# Designing a nanobody against the acetyltransferase AaaT

The target is the L-amino acid N-acetyltransferase AaaT from Psychrobacter, or possibly one domain of it. Its binding site spans helices, strands and loops, with both hydrophobic and charged side chains.

Target sequence: MFCIRKAHSKDFADIAHIHCKSWHDAYLNLLPKSYINNKNNLSEKTKMWQELINHPDVIIWIAYDANHKSLGFIGYFTKNNSYEITTLYVLSEYHGLGIGSKLMKRSLQAILSFNINANFYLWVLEDNAPAIHFYKKFGFVCNGEKSEEDYKDTQIVDIKMIKKMKIYPTQGFE

Starting nanobody: QVQLQESGGGLVQPGGSLRLSCAASGTRSRRILMGWYRQAPGKERELVASILRYDSTRYAESVEGRFTISRDNVKNTLYLQMNSLKPEDTAMYYCRDIWRGSWGQGTQVTVSS

In silico complex, binder last:
């Protein structure tokens, strides 16, 4: 059993922990090992989230269990009607329980109830087929935009996915 | 191949100005949170200024009002305008993609009479 809530300022450390561990697990076979090791530092992510969590352009929902253990989170950067999903991570030992789907559904529903004109998009690693499949289930489609980053002898490619403005009623969690 | 390359450092007299640039190599890379850090001799590296994707900025107290961080997303370039420079601003200045954890190689700024 798990619940979803908006993050509080004190959640920065849990968010950093989930981000660091889940990012490592998600990209271990998709990105160069040296890239992961150099970019995925818990101390630095903790400082980053401590700065970001109270920022007015940052909105985060967190999933937690009955013992108040933080299991996953979804984060948005927003300006005006534009909402970018920048993070969606669930601790790997809690995969397969629908937490990622509930984080997505509850956050989309909450934003649309507050801002009917919200537009959603995200960037995802081109080679991350499981993530792309997940986002497609929620109405995201690739729009052809790419973002490229060179790292040593490899090229890291993110693709942009946008949510079509075809509004279906979202079924509630539970 | 260099991901982040700083330029614009140099020697300047107290009260002078410099503009640092940080060019990202590669194609149009998305930069969510960028910053400038500095490291003076014998000191730890410290955050000087940061900028979120949509122009929200933060500054270290020691530089607020004198330094301005900005970005040009078309050129994929981060800037630090440094005015009213003091000898205490002497340091190696580093550009950083804070979100991705990437560092530039640094550019030296020296403020001396």
């Amino acid at each position: 059993m798990f619940c979803i809530r908006k993050a509080h300022s004190k959640d920065f450390a849990d968010i950093a922990h989930i981000h660091c561990k889940s990012w490592h697990d998600a990209y271990l076979n998709l990105l160069p090992k040296s890239y992961i090791n150099n970019k995925n530092n818990l101390s630095e992510k903790t400082k980053m989230w401590q700065e970001l969590i109270n920022h007015p352009d940052v909105i985060i929902w967190i999933a937690y269990d009955a013992n108040h253990k933080s299991l996953g989170f979804i984060g948005y950067f927003t300006k005006n009607n534009s909402y970018e999903i920048t993070t969606l991570y669930v601790l790997s030992e809690y995969h397969g329980l629908g937490i990622g789907s509930k984080l997505m559904k509850r956050s989309l529903q909450a934003i649309l109830s507050f801002n009917i004109n919200a537009n959603f998009y995200l960037w995802v690693l081109e080679d991350n087929a499981p993530a792309i499949h997940f986002y497609k289930k929620f109405g995201f489609v690739c729009n052809g935009e790419k973002s490229e980053e060179d790292y040593k002898d490899t090229q890291i490619v993110d693709i942009k996915m946008i949510k079509k403005m075809k509004i279906y009623p979202t079924q509630g969690f539970e | 191949q260099v991901q982040l390359q700083e330029s614009g450092g140099g020697l300047v007299q107290p009260g002078g100005s410099l503009r640092l640039s940080c060019a990202a190599s590669g194609t149009r890379s998305r930069r969510i949170l960028m910053g400038w850090y500095r490291q003076a001799p014998g000191k730890e590296r410290e955050l000087v200024a940061s900028i979120l994707r949509y122009d929200s900025t933060r500054y270290a107290e020691s530089v607020e009002g004198r330094f301005t961080i900005s970005r040009d997303n078309v050129k994929n370039t981060l800037y630090l305008q440094m005015n009213s420079l003091k000898p205490e601003d002497t340091a190696m200045y580093y550009c950083r993609d804070i979100w991705r954890g990437s560092w530039g190689q640094g550019t030296q700024v020296t403020v001396s009479s």

Numbering is sequential along each chain and follows no antibody scheme. All structures and binding outcomes here come from computer prediction, not measurement. Each variant is built on and compared with the working design, the best so far.

## 1. Ser29 to Thr and Ser102 to Thr

Ser29 in CDR1 grazes target Ser147 and Glu148, and Ser102 in CDR3 grazes target Lys39 and Glu149. The variant scores level with the starting design, which stays. Thr102 hydrogen-bonds to Lys39, while Thr29 finds no lasting partner. These conservative changes seem to matter little.

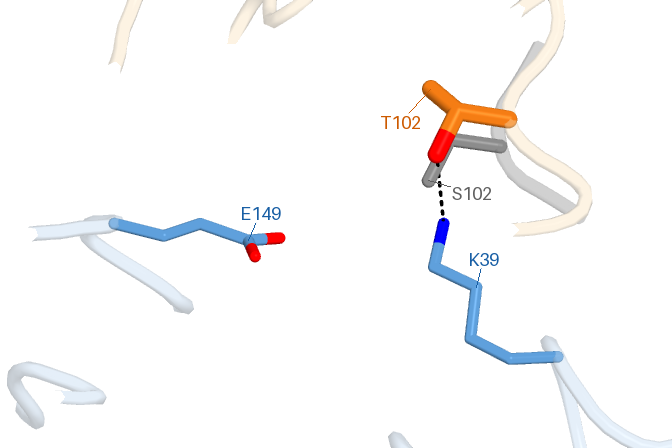
Ser102 to Thr beside target Lys39 and Glu149, with the old side chain gray, the new one orange and target residues blue. Each close-up shows one of several predicted models, with close polar atoms joined by dashes; some don't hold up in repeat predictions, and the text doesn't count them.

## 2. Gly26 to Tyr and Ser29 to Asp

In CDR1, Gly26 has no steady contact, and Ser29 brushes target Ser147 and Glu148. The pair is predicted to strengthen binding and enters the working design.

Tyr26 packs against target Glu149, and binder Arg28 gains contacts with target Tyr35 and Glu149. Better seating of the loop may outweigh Asp29's position near the like-charged target Asp158, though neither substitution is tested alone.

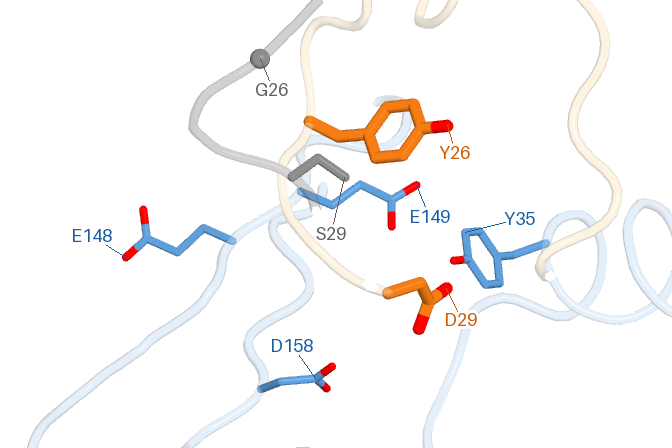
Gly26 to Tyr and Ser29 to Asp near target Tyr35, Glu148, Glu149 and Asp158, with the old binder laid onto the new pose.

## 3. Leu52 to Lys

Binder Leu52 in CDR2 rests against target His55 and Phe77. The predicted loss is large, and the leucine stays. No reliable pose emerges, plausibly because burying a charge against these rings is costly.

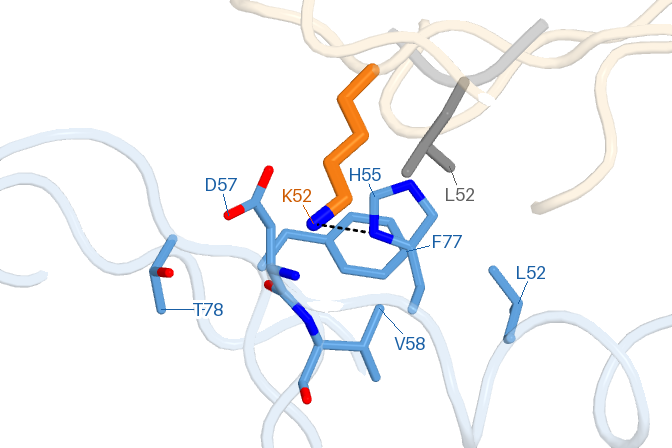
Binder Leu52 to Lys near target Leu52, His55 and Phe77.

## 4. Arg53 to Gly and Arg58 to Lys

In CDR2, Arg53 forms a salt bridge with target Glu84, and Arg58 hydrogen-bonds to the backbone of target Glu51. The variant scores below the working design and is dropped.

Gly53 only skims target Phe77, and Lys58 trades the backbone bond for a salt bridge with Glu51. Either the missing side chain or the lost hydrogen bond could be responsible.

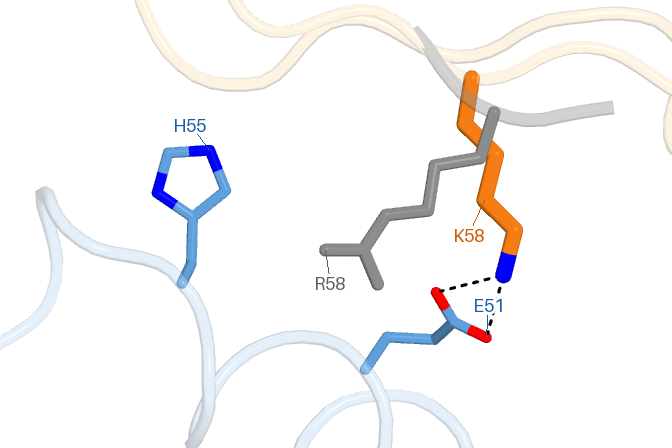
Arg58 to Lys beside target Glu51 and His55.

## 5. Leu33 to Tyr

Leu33 in CDR1 packs against target Leu52. The predicted effect is positive, and Tyr33 joins the working design.

The larger ring reaches both target Met48 and Leu52, probably covering this hydrophobic helix face more fully. Binder Thr27 and Arg28 also shift their backbone hydrogen bonds from target Ser147 to Glu148.

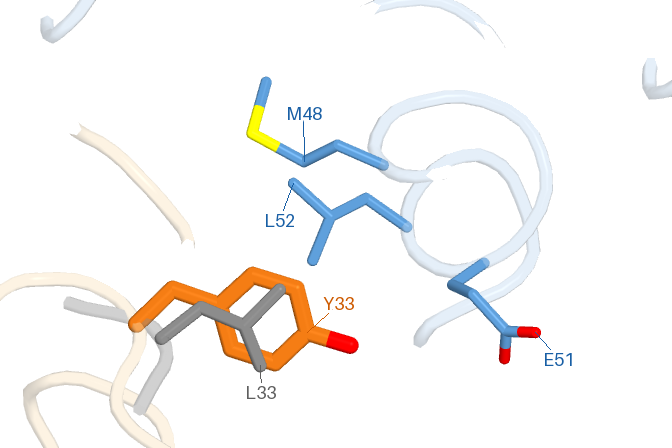
Leu33 to Tyr beside target Met48, Glu51 and Leu52.

## 6. Ile32 to Pro

Ile32 in CDR1 lies against target Phe77 and Thr86. The substitution is predicted to weaken binding greatly and is not kept.

Pro32 retains only Phe77, and binder Thr27 and Arg28 lose hydrogen bonds to target Glu148 and Tyr35, respectively. Proline restricts the backbone and lacks an amide hydrogen, so it may distort the loop.

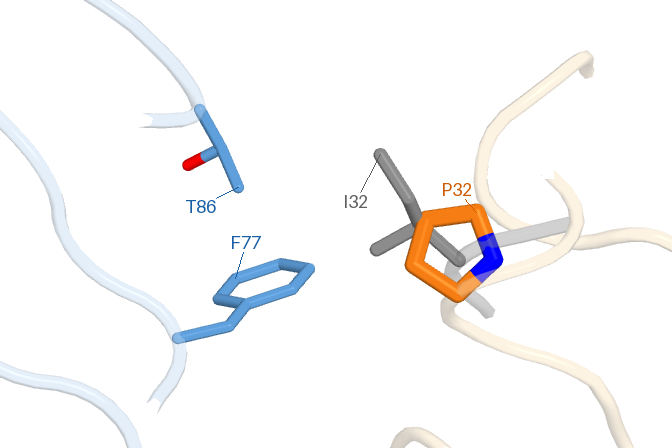
Ile32 to Pro beside target Phe77 and Thr86.

## 7. Arg58 to Lys and Arg100 to His

Arg58 bonds to the backbone of target Glu51 and touches His55. Arg100 in CDR3 hydrogen-bonds to target Tyr35 and pairs with Glu149, despite lying against the positive Lys39. This variant scores far below the working design, so both arginines remain.

Lys58 again pairs with Glu51, while His100 keeps only the Lys39 contact. Shorter and mostly neutral, histidine is probably a poor partner for Glu149, but Lys58 may share the cost.

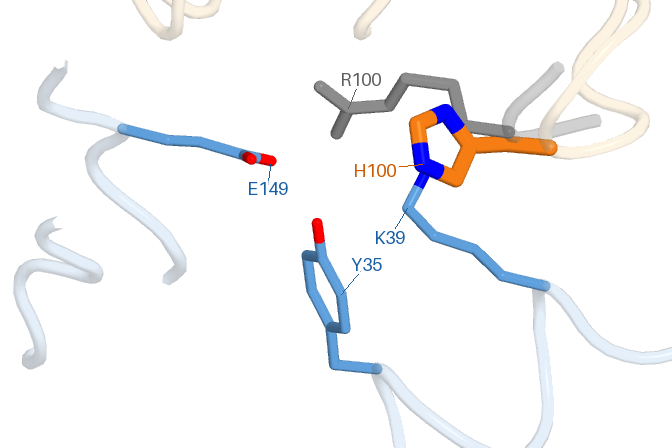
Arg100 to His near target Tyr35, Lys39 and Glu149.

## 8. Ile32 to Pro and Arg53 to Leu

Ile32 touches target Phe77 and Thr86, and Arg53 pairs with target Glu84. The result is a predicted loss, leaving the working design unchanged.

Pro32 again misses Thr86, while Leu53 packs against target Phe77 and Thr78. The loss is smaller than with Pro32 alone, suggesting that the leucine partly compensates.

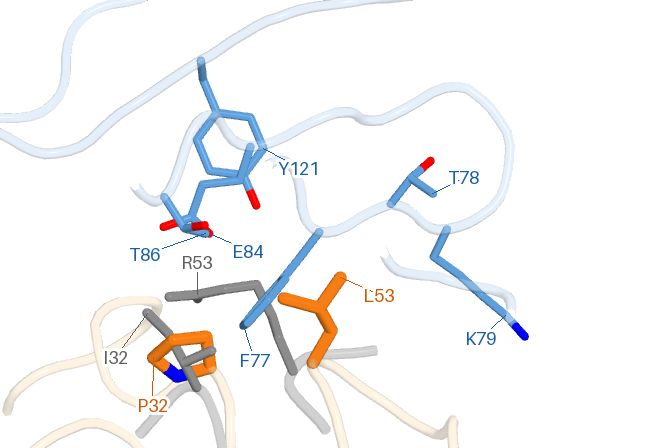
Ile32 to Pro and Arg53 to Leu near target Phe77, Thr78, Glu84 and Thr86.

## 9. Arg53 to Leu and Gly101 to Asn

Arg53 holds its salt bridge to target Glu84, and Gly101 in CDR3 has only a glancing contact with target Glu44. Together the substitutions give a predicted gain, and both are carried forward.

Leu53 packs against target Phe77 and Glu84, and Asn101 against Glu44. Together with variants 4 and 8, this suggests that hydrophobic bulk at position 53 can replace the salt bridge. Asn101's own contribution is unknown.

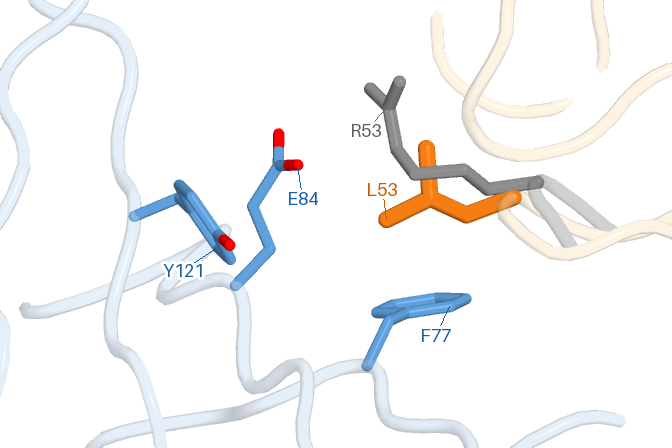
Arg53 to Leu near target Phe77, Glu84 and Tyr121.

## 10. Tyr33 to His and Tyr54 to Leu

Tyr33 covers target Met48 and Leu52. Tyr54 in CDR2 lies across target Phe77, Thr78, Lys79 and Ser82, and its backbone hydrogen-bonds to Lys79. The predicted effect is strongly negative, and both tyrosines stay.

His33 and Leu54 make only faint contacts. The smaller side chains probably leave both surfaces poorly covered, although their effects cannot be separated.

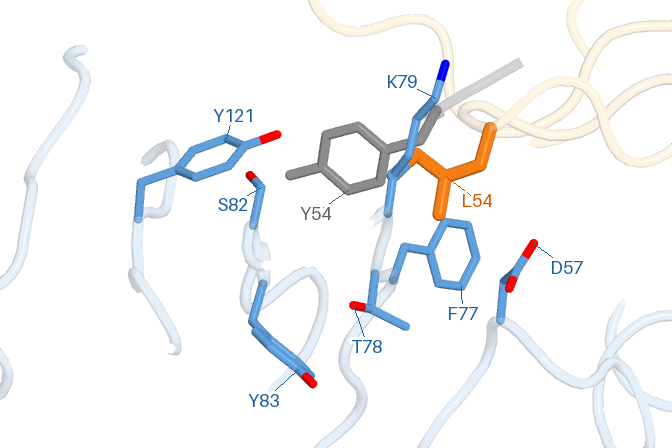
Tyr54 to Leu near target Phe77, Thr78, Lys79 and Ser82.

## 11. Thr27 to Ile and Arg96 to Gly

Thr27 in CDR1 touches target Ser147 and bonds to the Glu148 backbone through both its own backbone and its hydroxyl. Arg96 in CDR3 pairs with target Glu44. A large predicted loss follows, and the variant is set aside.

Neither new residue holds a contact, and binder Arg28 lets go of target Tyr35 and Glu148. Removing either the hydroxyl or the charge could loosen the interface.

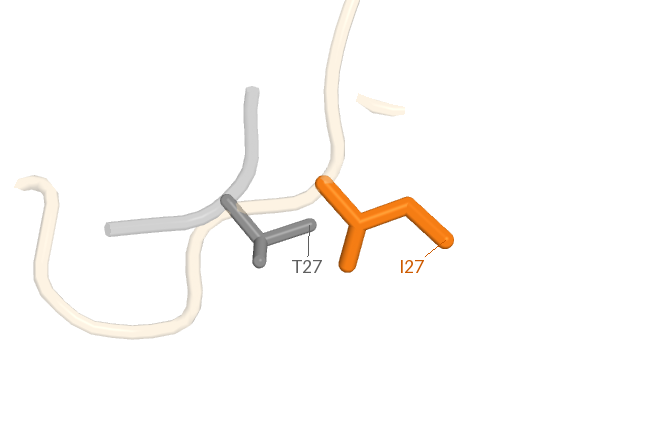
Thr27 to Ile, with the old binder laid onto the new pose.

## 12. Leu52 to Met and Arg100 to Tyr

Binder Leu52 touches target Leu52, His55 and Phe77, while Arg100 bonds to target Tyr35 and Glu149. The pair is predicted to weaken binding and is discarded.

Met52 keeps His55 and Phe77 but misses the target's leucine, and Tyr100 touches only target Lys39. As in variant 7, losing the Glu149 salt bridge is a plausible cause, though it is not isolated.

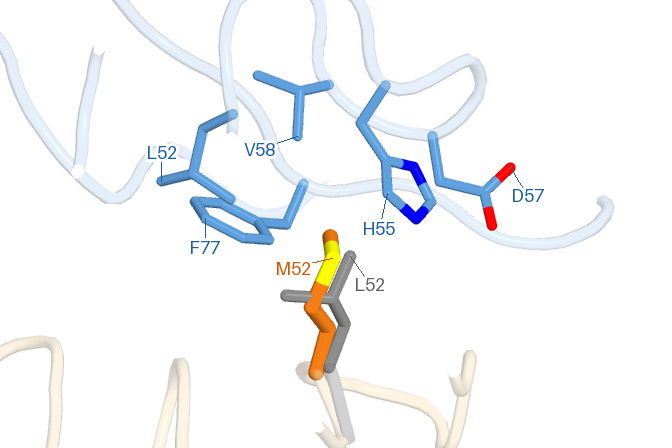
Binder Leu52 to Met near target Leu52, His55 and Phe77.

## 13. Arg28 to Glu

Arg28 in CDR1 forms salt bridges with target Glu149 and Asp158, hydrogen-bonds to Tyr35 and the Glu148 backbone, and touches Ser147 and Ile156. The variant scores far below the working design, which keeps its arginine.

Glu28 makes no stable contact, and binder Tyr26 and Arg100 lose their packing against Glu149. The acidic patch probably repels the reversed charge, unsettling its neighbours too.

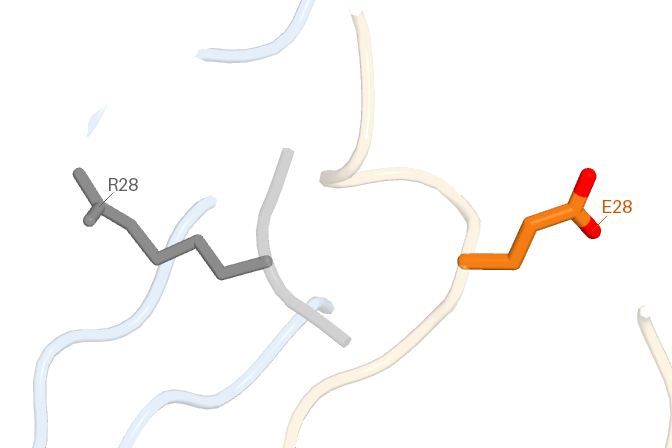
Arg28 to Glu, with the old binder laid onto the new pose.

## 14. Tyr54 to Asp and Arg96 to Lys

Tyr54 spans target Phe77, Thr78, Lys79 and Ser82, and Arg96 pairs with target Glu44. The predicted effect is negative, so neither substitution is adopted.

Lys96 preserves the salt bridge. Asp54 still touches Lys79 but loses the other packing and sits against the like-charged target Asp57, making it the likelier cause.

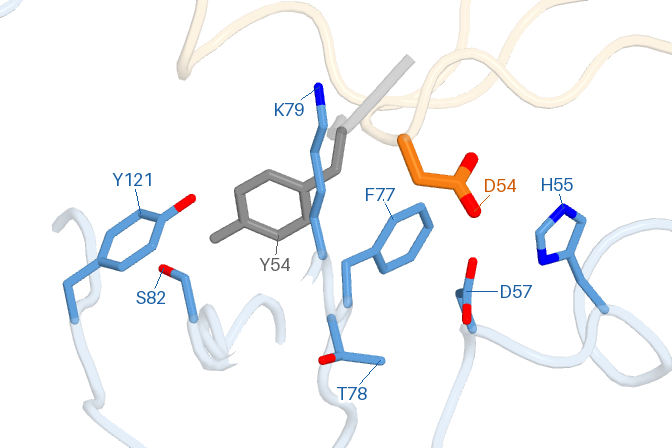
Tyr54 to Asp near target Asp57, Phe77, Lys79 and Ser82.

## 15. Ser56 to Arg and Ser102 to Arg

Ser56 in CDR2 hydrogen-bonds to target Asp57, and Ser102 now does so to target Lys39. Binding is predicted to weaken sharply, and the serines stay.

Arg56 pairs with Asp57 and Arg102 with target Glu149, but the pose shifts and CDR1 loses contacts with target Tyr35, Glu148 and Glu149. The new salt bridges apparently fail to repay that disruption.

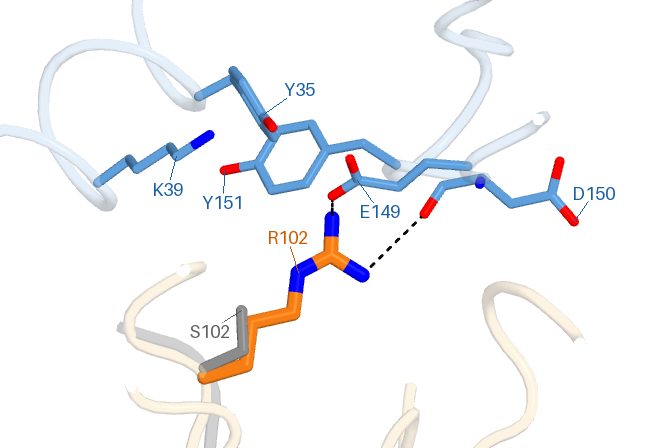
Ser102 to Arg near target Lys39, Glu149 and Asp150.

## What the predictions favor

The best design is variant 9, carrying Tyr26, Asp29, Tyr33, Leu53 and Asn101. It scores far above the start, with a confidently predicted interface.

Final nanobody: QVQLQESGGGLVQPGGSLRLSCAASYTRDRRIYMGWYRQAPGKERELVASILLYDSTRYAESVEGRFTISRDNVKNTLYLQMNSLKPEDTAMYYCRDIWRNSWGQGTQVTVSS

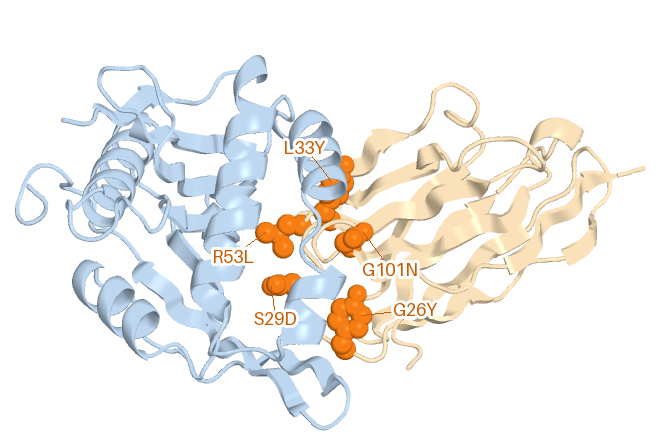
The final complex, with the target pale blue, the binder pale orange and side chains that differ from the start as orange spheres.

The predictions favor hydrophobic cover over target Met48, Leu52 and Phe77. The binder supplies it with aromatics at 33 and 54 and branched side chains at 32, 52 and 53. Binder Trp99, never varied, also packs here and reaches target His19 and Trp49.

The acidic patch at target Glu149 and Asp158 favors arginine, most clearly at binder position 28 and probably at 100. Nearby, binder Thr27 bonds to the target backbone and Tyr26 covers Glu149. A positive side chain at 96 complements target Glu44, and Arg58 suits target Glu51. Small hydroxyl-bearing residues fit at 56 and 102.

The predictions argue against lysine at 52, proline at 32, an acid at 28 and, less certainly, smaller side chains at 33 and 54. They also disfavor adding salt bridges at the expense of CDR1's hold on the target.